Q: What are the two sequences?

A: The target is phosphoglycolate phosphatase from a Planctomycetota bacterium: MTSRPSRSAPIHGVLYDHDGTLVNSLPVVVAATNRALREHGHAEDAGAAIIAAMVLPTAPRMGHHSGVTDSARQWQLAHAFYRIARELAGLATLYPGVPELLAAAAVRGLPQGVVSNNDGGFVRAVLTGFGLDHHFAALIGEQDMPAPKPDPAGLLLAAGLMARPPGDCIFVGDSGSDAAAAHAAGMRSVGVTWGIHTPEQVRAMGFDWVVERPGEIAELL

The starting design is an 85-residue minibinder: DEELMKRFEELVERFREKYGGSLKLSAEKKGNKITLTLRLPNGLNIIYLIRTYGFSEEEIVEKVEKGLERLMYLYFQYKRNVKKQ

Structure prediction before any mutation:
């Protein structure tokens, strides 16, 4: 584990988390959960309860919502959830300022990538649906990584695919696992306050910068 | 299960023949996971993980083929970006 460069060092590549950073995917999670429940004969759950249960991995979460305790049946629900989430990718929305940030980095000739613990098919479907996939030299999802964040493997892979040393890159995310993954990879980190966590929570997560608008990230480039 | 792994090995070999016999491409099954791996010249491994639990054999074979296509996509992205250097 090597230390990361100072905040004043040049930035030559930008990596982003997906959910809570570029994209608000919560409407997809709520809709796909409830459709999977309905398709399998279970009552729907309230959106707030679904969001609150997202701390659980998907199969146990579907068990929580359905009352199903059998592991195989929980996985049946989880597979339905993943399939439906991809179908409903269009319910995701971009955070304001995101397209402008991606364009600003592209104008500067900076390679860009995405590293998400989410299903890779979903991430690609969402970004393609917004016409933003062309910005990314690397789109790394759960299937592309040997271990999820806070493990640095996905970030290291993305940097390699961008042909950049990890220390030349920053990682932009919204959670403590993002900050930890970045620092384990030798990357500086930017925490965003417009996602799932409160600004106060993000400021406590150890990011090298904390920003309130995507334009502030463009100012770092 | 042995027949399934034979099908995976046939897919891997078909991709090697199509894209270059020197490609360090493999498929490995451990429990309910299949890991597809391509080793890049710079020492990094590109991988693709397939969870098999709850899927039919035909669904799994399809996922392996799609995963190999994914690995090749990433490999060519890597080559393009290295060439720009």
């Amino acid at each position: 584990m090597t230390s990361r460069p100072s905040r004043s060092a040049p930035i030559h590549g930008v990596l982003y988390d997906h959910d809570g950073t570029l994209v608000n995917s919560l409407p997809v999670v709520v809709a796909a959960t409830n459709r999977a429940l309905r398709e399998h004969g279970h009552a729907e759950d309230a959106g707030a309860a679904i969001i609150a249960a997202m701390v659980l991995p998907t199969a146990p979460r579907m068990g929580h919502h359905s009352g199903v305790t059998d592991s195989a049946r929980q996985w049946q629900l989880a597979h339905a959830f993943y399939r439906i989430a991809r179908e409903l990718a269009g319910l995701a929305t971009l955070y304001p300022g995101v397209p402008e940030l991606l364009a600003a980095a592209a104008v500067r000739g900076l390679p860009q990538g995405v590293v998400s613990n989410n299903d890779g098919g979903f991430v690609r479907a969402v970004l393609t649906g917004f016409g933003l996939d062309h910005h990314f030299a690397a789109l790394i999802g759960e299937q592309d990584m040997p271990a999820p964040k806070p493990d640095p493997a996905g970030l290291l892979l993305a940097a390699g695919l961008m042909a950049r040393p990890p220390g030349d890159c920053i990682f932009v995310g919204d959670s403590g696992s993002d900050a930890a993954a970045a620092h384990a990879a030798g990357m500086r980190s930017v925490g965003v306050t417009w996602g799932i966590h409160t600004p106060e929570q993000v400021r406590a997560m150890g990011f090298d910068w904390v920003v309130e608008r995507p334009g502030e990230i463009a100012e770092l480039l | 299960d042995e027949e399934l792994m034979k099908r995976f090995e046939e897919l891997v070999e078909r991709f090697r023949e199509k894209y270059g016999g020197s490609l360090k491409l493999s498929a490995e099954k451990k429990g309910n996971k299949i890991t597809l791996t391509l080793r890049l010249p710079n020492g990094l491994n590109i991988i693709y993980l397939i969870r098999t639990y709850g899927f039919s054999e035909e669904e799994i074979v399809e996922k392996v083929e799609k995963g190999l296509e994914r690995l090749m996509y990433l490999y060519f992205q890597y080559k393009r970006n290295v060439k720009k250097q």

Q: What is the site like?

A: It centers on the target's stretch from Leu139 to Pro146, which includes the acidic Glu142 and Asp144. Around it lie Arg124, a helix bearing Trp75 and His79, and a patch around Leu161. The binder meets these with its third strand, the following loop and its second helix. All structures and outcomes here come from computation, with nothing measured experimentally.

Q: The first round edits the binder's second helix with p.Gln77Trp and p.Tyr78Met. What happens?

A: A large predicted loss. Gln77 only grazes target Phe136 and Ala137, while Tyr78 rests against target Leu161. The variant cannot be placed reliably, so it is unclear whether the added bulk or the missing ring matters. The start remains the running best.

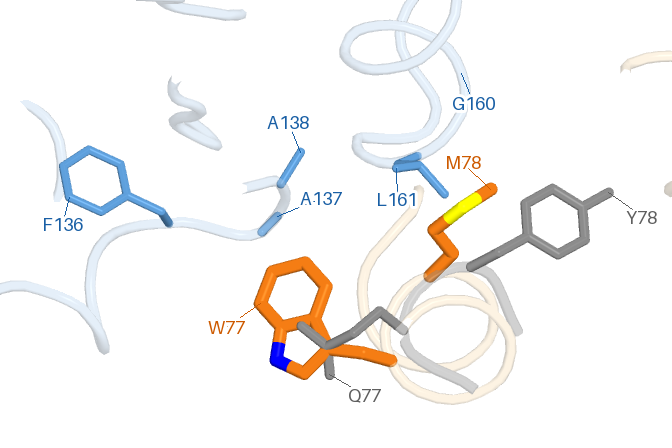
Edits p.Gln77Trp and p.Tyr78Met laid onto the earlier pose near target Phe136, Ala137 and Leu161, with old side chains gray, new ones orange and target residues blue. Only one of the repeated predictions is pictured each time, with dashes for its possible hydrogen bonds; the discussion ignores those that don't recur across predictions.

Q: What about p.Asn45Tyr with p.Tyr48Gly, on the third strand?

A: The predicted loss is again large. Either residue at 45 just brushes target Leu157, but glycine gives up most of Tyr48's contact with target Gln143. Glycine also tends to destabilize strands, which may contribute.

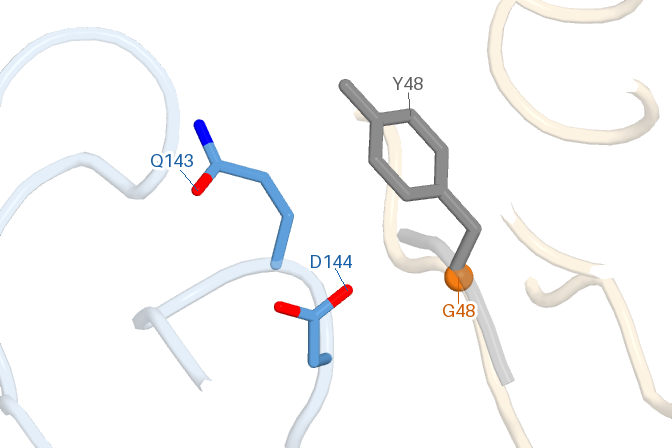
Edit p.Tyr48Gly beside target Gln143 and Asp144.

Q: And p.Arg51Lys with p.Leu74Phe?

A: They bring a large predicted loss. On the strand, Arg51 lies against target Trp75 and forms a salt bridge with target Glu142; on the helix, Leu74 lightly touches target Asp144 and Leu161. Lysine keeps the charge and phenylalanine stays hydrophobic, yet no dependable pose emerges to show what changes.

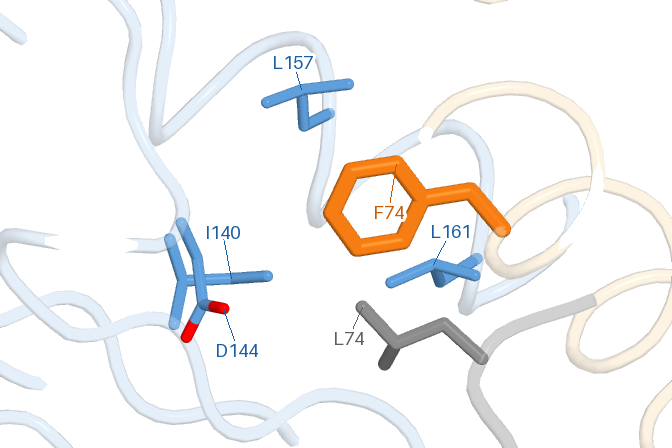
Edit p.Leu74Phe near target Ile140, Asp144 and Leu161.

Q: How do p.Tyr48Leu and p.Val82Ala fare?

A: The result is a large predicted loss, with the binder's placement uncertain. Val82, late in the helix, has no lasting target contact. Suspicion therefore leans toward replacing the ring that lies against target Gln143, though neither edit is isolated.

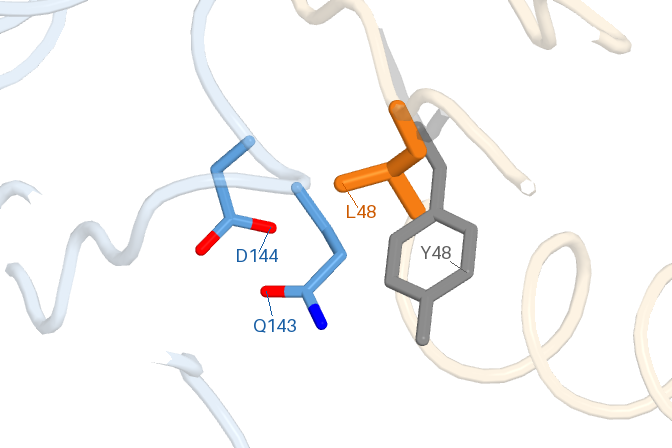
Edit p.Tyr48Leu beside target Gln143 and Asp144.

Q: What comes of p.Leu74Tyr with p.Gln85Glu?

A: A predicted loss. Tyr74 adds a hydrogen bond to the backbone of target Leu139 and settles against target Leu161. However, binder Arg70 loses its salt bridge with target Asp144, and the terminal residue 85 no longer holds against target Ala163. The new contacts apparently fail to repay the old.

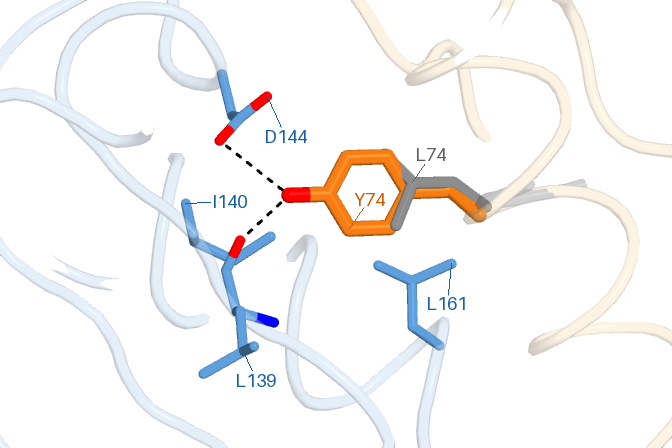
Edit p.Leu74Tyr among target Leu139, Ile140, Asp144 and Leu161.

Q: What do p.Leu49Lys on the strand and p.Tyr53Glu in the loop do?

A: They give a predicted gain. Lys49 keeps leucine's backbone-to-backbone hydrogen bond with target Gln143, adding a salt bridge to target Glu142 and hydrogen bonds to the target backbone at Glu142 and Met145. A long, positive side chain suits an acid flanked by carbonyls.

Glu53 gives up tyrosine's packing against target Ala72 and Trp75 but retains its backbone hydrogen bond to target His79. Lysine looks the likelier contributor, but the edits come together, and both enter the running best.

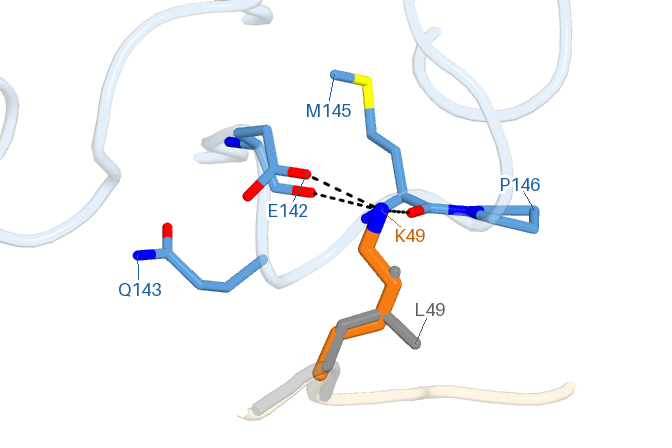
Edit p.Leu49Lys with target Glu142, Gln143, Met145 and Pro146.

Q: From that design, what about p.Lys49Ile and p.Phe55Leu?

A: This round shows a predicted loss. Isoleucine keeps only the backbone link to target Gln143, having no group that can replace lysine's salt bridge or side-chain hydrogen bonds. In the loop, Leu55 meets target His79 as phenylalanine does. Binder Glu53 gains a hydrogen bond to target Ser71, but binder Tyr78 loses its packing with target Leu161.

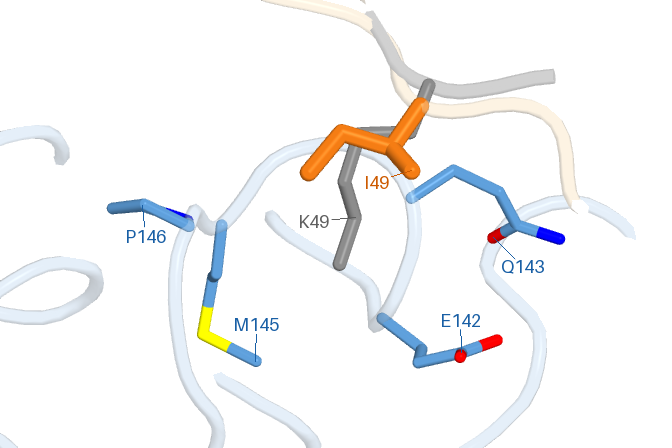
Edit p.Lys49Ile near target Glu142, Gln143 and Met145.

Q: And p.Asn45Phe with p.Tyr48Leu?

A: A large predicted loss follows, without a trustworthy pose. Asn45 has little contact with target Leu157 to lose, whereas Tyr48 lies against target Gln143. Leucine at 48 now accompanies two large losses with different partners, suggesting that it suits this polar spot poorly.

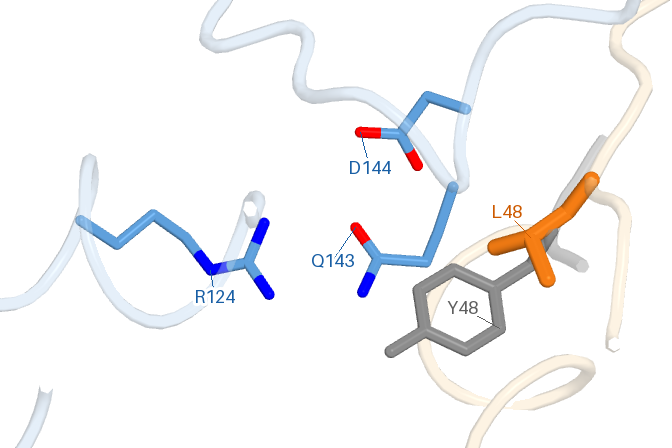
Edit p.Tyr48Leu near target Arg124, Gln143 and Asp144.

Q: How about p.Tyr48Asn with p.Phe55Tyr?

A: The prediction is essentially unchanged, so the running best stands. Asn48 only skims target Gln143 and Asp144, while Tyr55 keeps the ring contact with target His79 and adds a hydrogen bond to it. The effects may offset each other, or position 48 may simply tolerate a small polar residue.

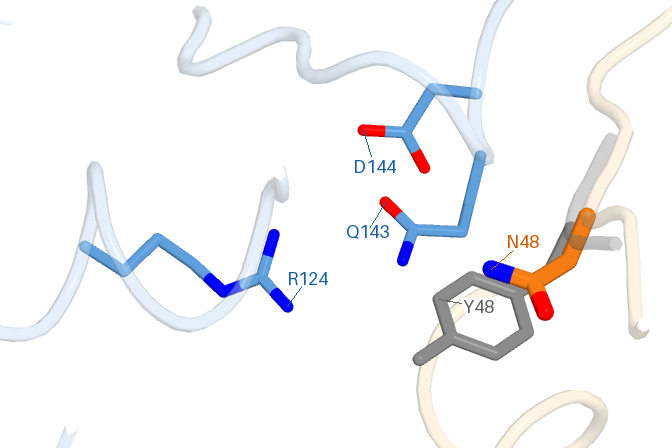
Edit p.Tyr48Asn near target Arg124, Gln143 and Asp144.

Q: What happens with p.Leu74Phe and p.Gln77Arg?

A: There is a large predicted loss. Both helix positions go from glancing contact to closer engagement: Phe74 presses against target Ile140, Asp144 and Leu161, and Arg77 hydrogen-bonds to the backbone of target Phe136 and Ala137. Binder Tyr78 loses target Leu161, perhaps through crowding, but the contacts hardly explain so large a drop.

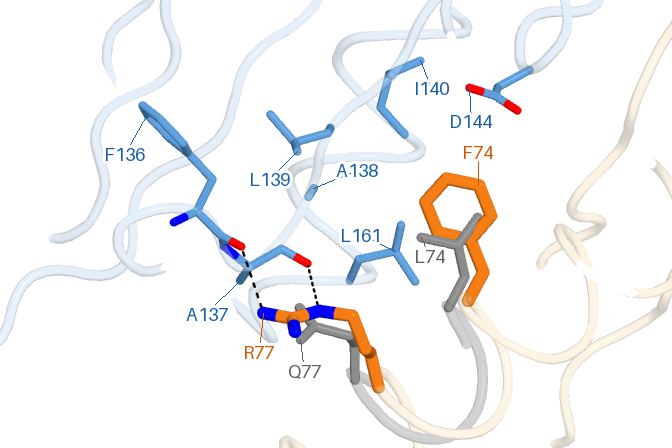
Edits p.Leu74Phe and p.Gln77Arg near target Phe136, Ala137, Ile140, Asp144 and Leu161.

Q: What of p.Ile46Thr with p.Arg70Ala?

A: The pair produces a large predicted loss and cannot be placed with confidence. Strand residue Ile46 only grazes target Leu157 and Leu161. Helix residue Arg70 forms a salt bridge with target Asp144, hydrogen-bonds to the backbone of target Leu139 and lies against target Arg124 despite their like charges. Alanine lacks the reach and charge for this, a plausible cause.

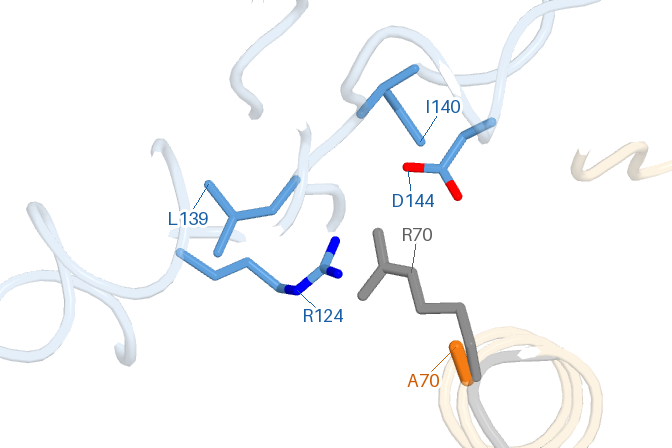
Edit p.Arg70Ala laid onto the earlier pose near target Arg124, Leu139 and Asp144.

Q: And p.Ile47Gln with p.Arg70Gln?

A: Another large predicted loss, with no reliable pose. Ile47 nestles against target Asp144, Met145 and Pro146, so glutamine puts a polar group into a partly hydrophobic contact. At 70, it cannot form arginine's salt bridge with target Asp144. Either change could be responsible.

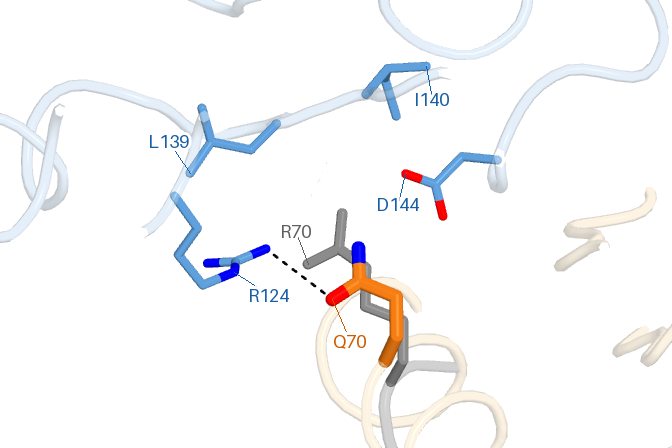
Edit p.Arg70Gln near target Arg124, Leu139 and Asp144.

Q: What do p.Tyr48His and p.Glu53Leu bring?

A: No appreciable predicted change, and neither is carried forward. His48 keeps a ring against target Gln143 and adds a hydrogen bond to target Asp144. Leu53 retains the backbone bond to target His79 and fits against target Ser71, Ala72 and Trp75. The extra contacts bring no net benefit, for reasons that are unclear.

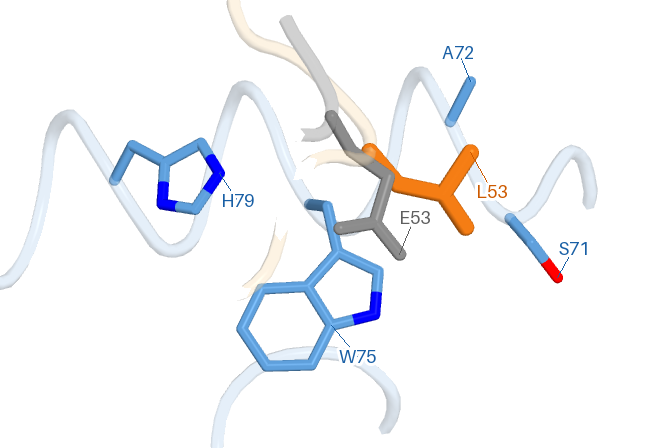
Edit p.Glu53Leu with target Ser71, Ala72, Trp75 and His79.

Q: How does p.Lys49Tyr with p.Val82Thr turn out?

A: It is a large predicted loss. Tyr49 keeps the backbone bond to target Gln143 and leans on target Met145 and Pro146, but the salt bridge with target Glu142 is gone. Binder Ile47 loses target Pro146, possibly displaced by the ring, and binder Tyr78 loses target Leu161. Thr82 gives up only a faint touch on target Ala163.

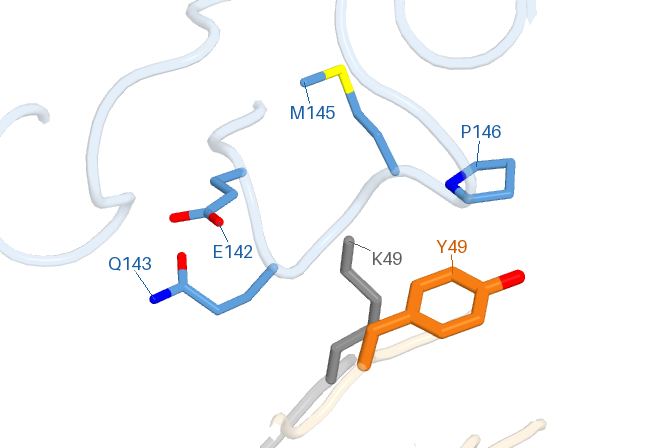
Edit p.Lys49Tyr near target Glu142, Gln143, Met145 and Pro146.

Q: What about p.Arg51Gln with p.Tyr75Arg?

A: A predicted gain, and both join the running best. By this stage Arg51 rests on target Trp75 without its original salt bridge, and glutamine preserves that packing. The binder's own position 75, on the helix, makes no stable target contact before or after. Binder Glu53 now lies against target Ser71 and hydrogen-bonds to it and to the backbone of target Ala72. The benefit may be indirect, through a better seated loop.

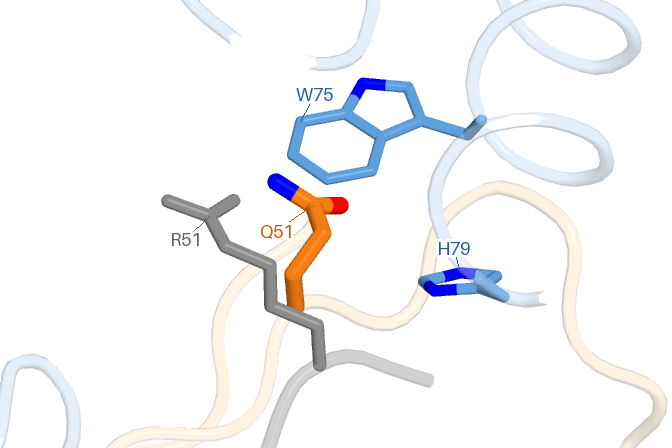
Edit p.Arg51Gln beside target Trp75 and His79.

Q: From there, what do p.Lys49Asn and p.Arg70Asn do?

A: They lead to a predicted loss. Asn49 keeps hydrogen bonds to the target backbone at Gln143 and Met145, and Asn70 hydrogen-bonds to target Arg124 and Asp144. Both salt bridges disappear, however, as do Arg70's bond to target Leu139 and binder Glu53's to target His79. A few contacts form elsewhere, including binder Leu44 against target Leu161, but short neutral amides seem inadequate substitutes for the charges.

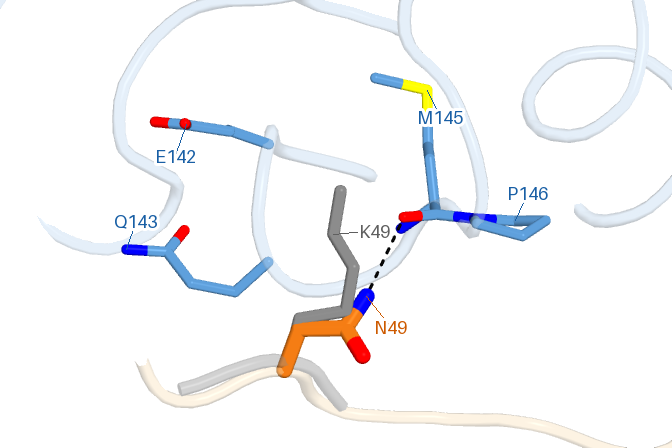
Edit p.Lys49Asn near target Glu142, Gln143 and Met145.

Q: And p.Arg39Lys with p.Ile60Ser?

A: The prediction stays about level, so neither is kept. Position 39 on the second strand and position 60 on the second helix have no persistent target contact with either residue. Binder Lys49 regains a hydrogen bond to the backbone of target Glu142, without evident benefit.

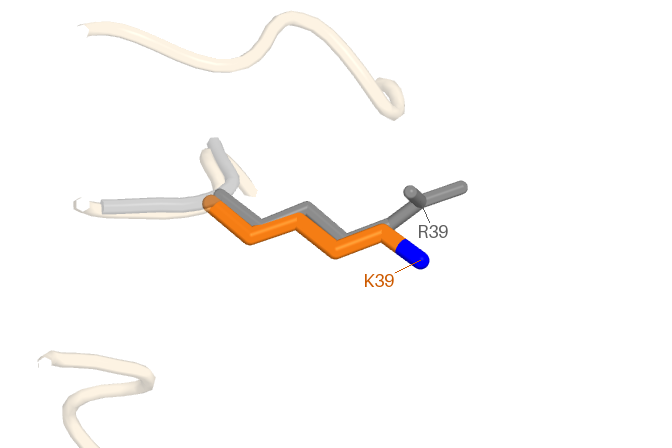
Edit p.Arg39Lys, with no target residue close enough to be drawn.

Q: Which design comes out best overall?

A: The one carrying p.Leu49Lys, p.Arg51Gln, p.Tyr53Glu and p.Tyr75Arg. It shows a large predicted gain over the start, and its interface is modelled with confidence. Its sequence is: DEELMKRFEELVERFREKYGGSLKLSAEKKGNKITLTLRLPNGLNIIYKIQTEGFSEEEIVEKVEKGLERLMYLRFQYKRNVKKQ

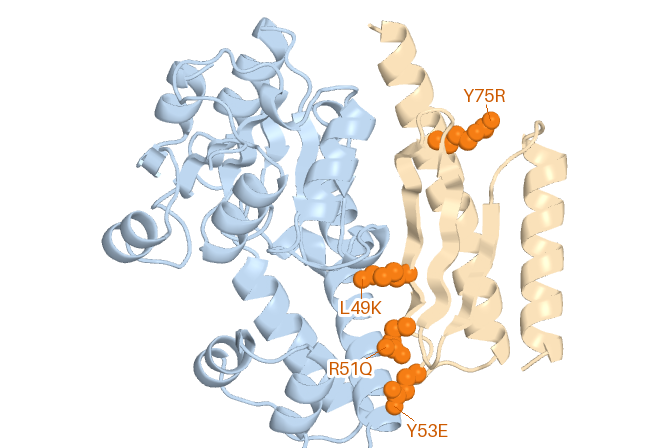
The whole final complex, with the target pale blue, the binder pale orange and the side chains that differ from the start as orange spheres.

Q: What does this target want from a binder?

A: The predictions favor two long, positive side chains: binder Lys49 for target Glu142 and binder Arg70 for target Asp144. Every round replacing either is a predicted loss, though each includes a second edit. Around them, they favor a strand whose backbone bonds to target Gln143, with hydrophobic Ile47 against target Met145 and Pro146. Binder position 48 appears to accept tyrosine, histidine or asparagine, all capable of side-chain hydrogen bonding.

At one edge, binder Gln51, Glu53 and an aromatic residue at 55 cover the target helix from Ser71 to His79, although leucine also seems tolerated at 53. At the other, binder Leu44 meets target Leu157 and Gly160, while binder Tyr78, Asn81 and Gln85 engage target Leu161 and Ala163.

On this paired evidence, the predictions argue against uncharged residues at binder positions 49 and 70, glycine or leucine at 48, aromatic rings at 45 or 74, bulky residues at 77, and changes that pull Tyr78 away from target Leu161.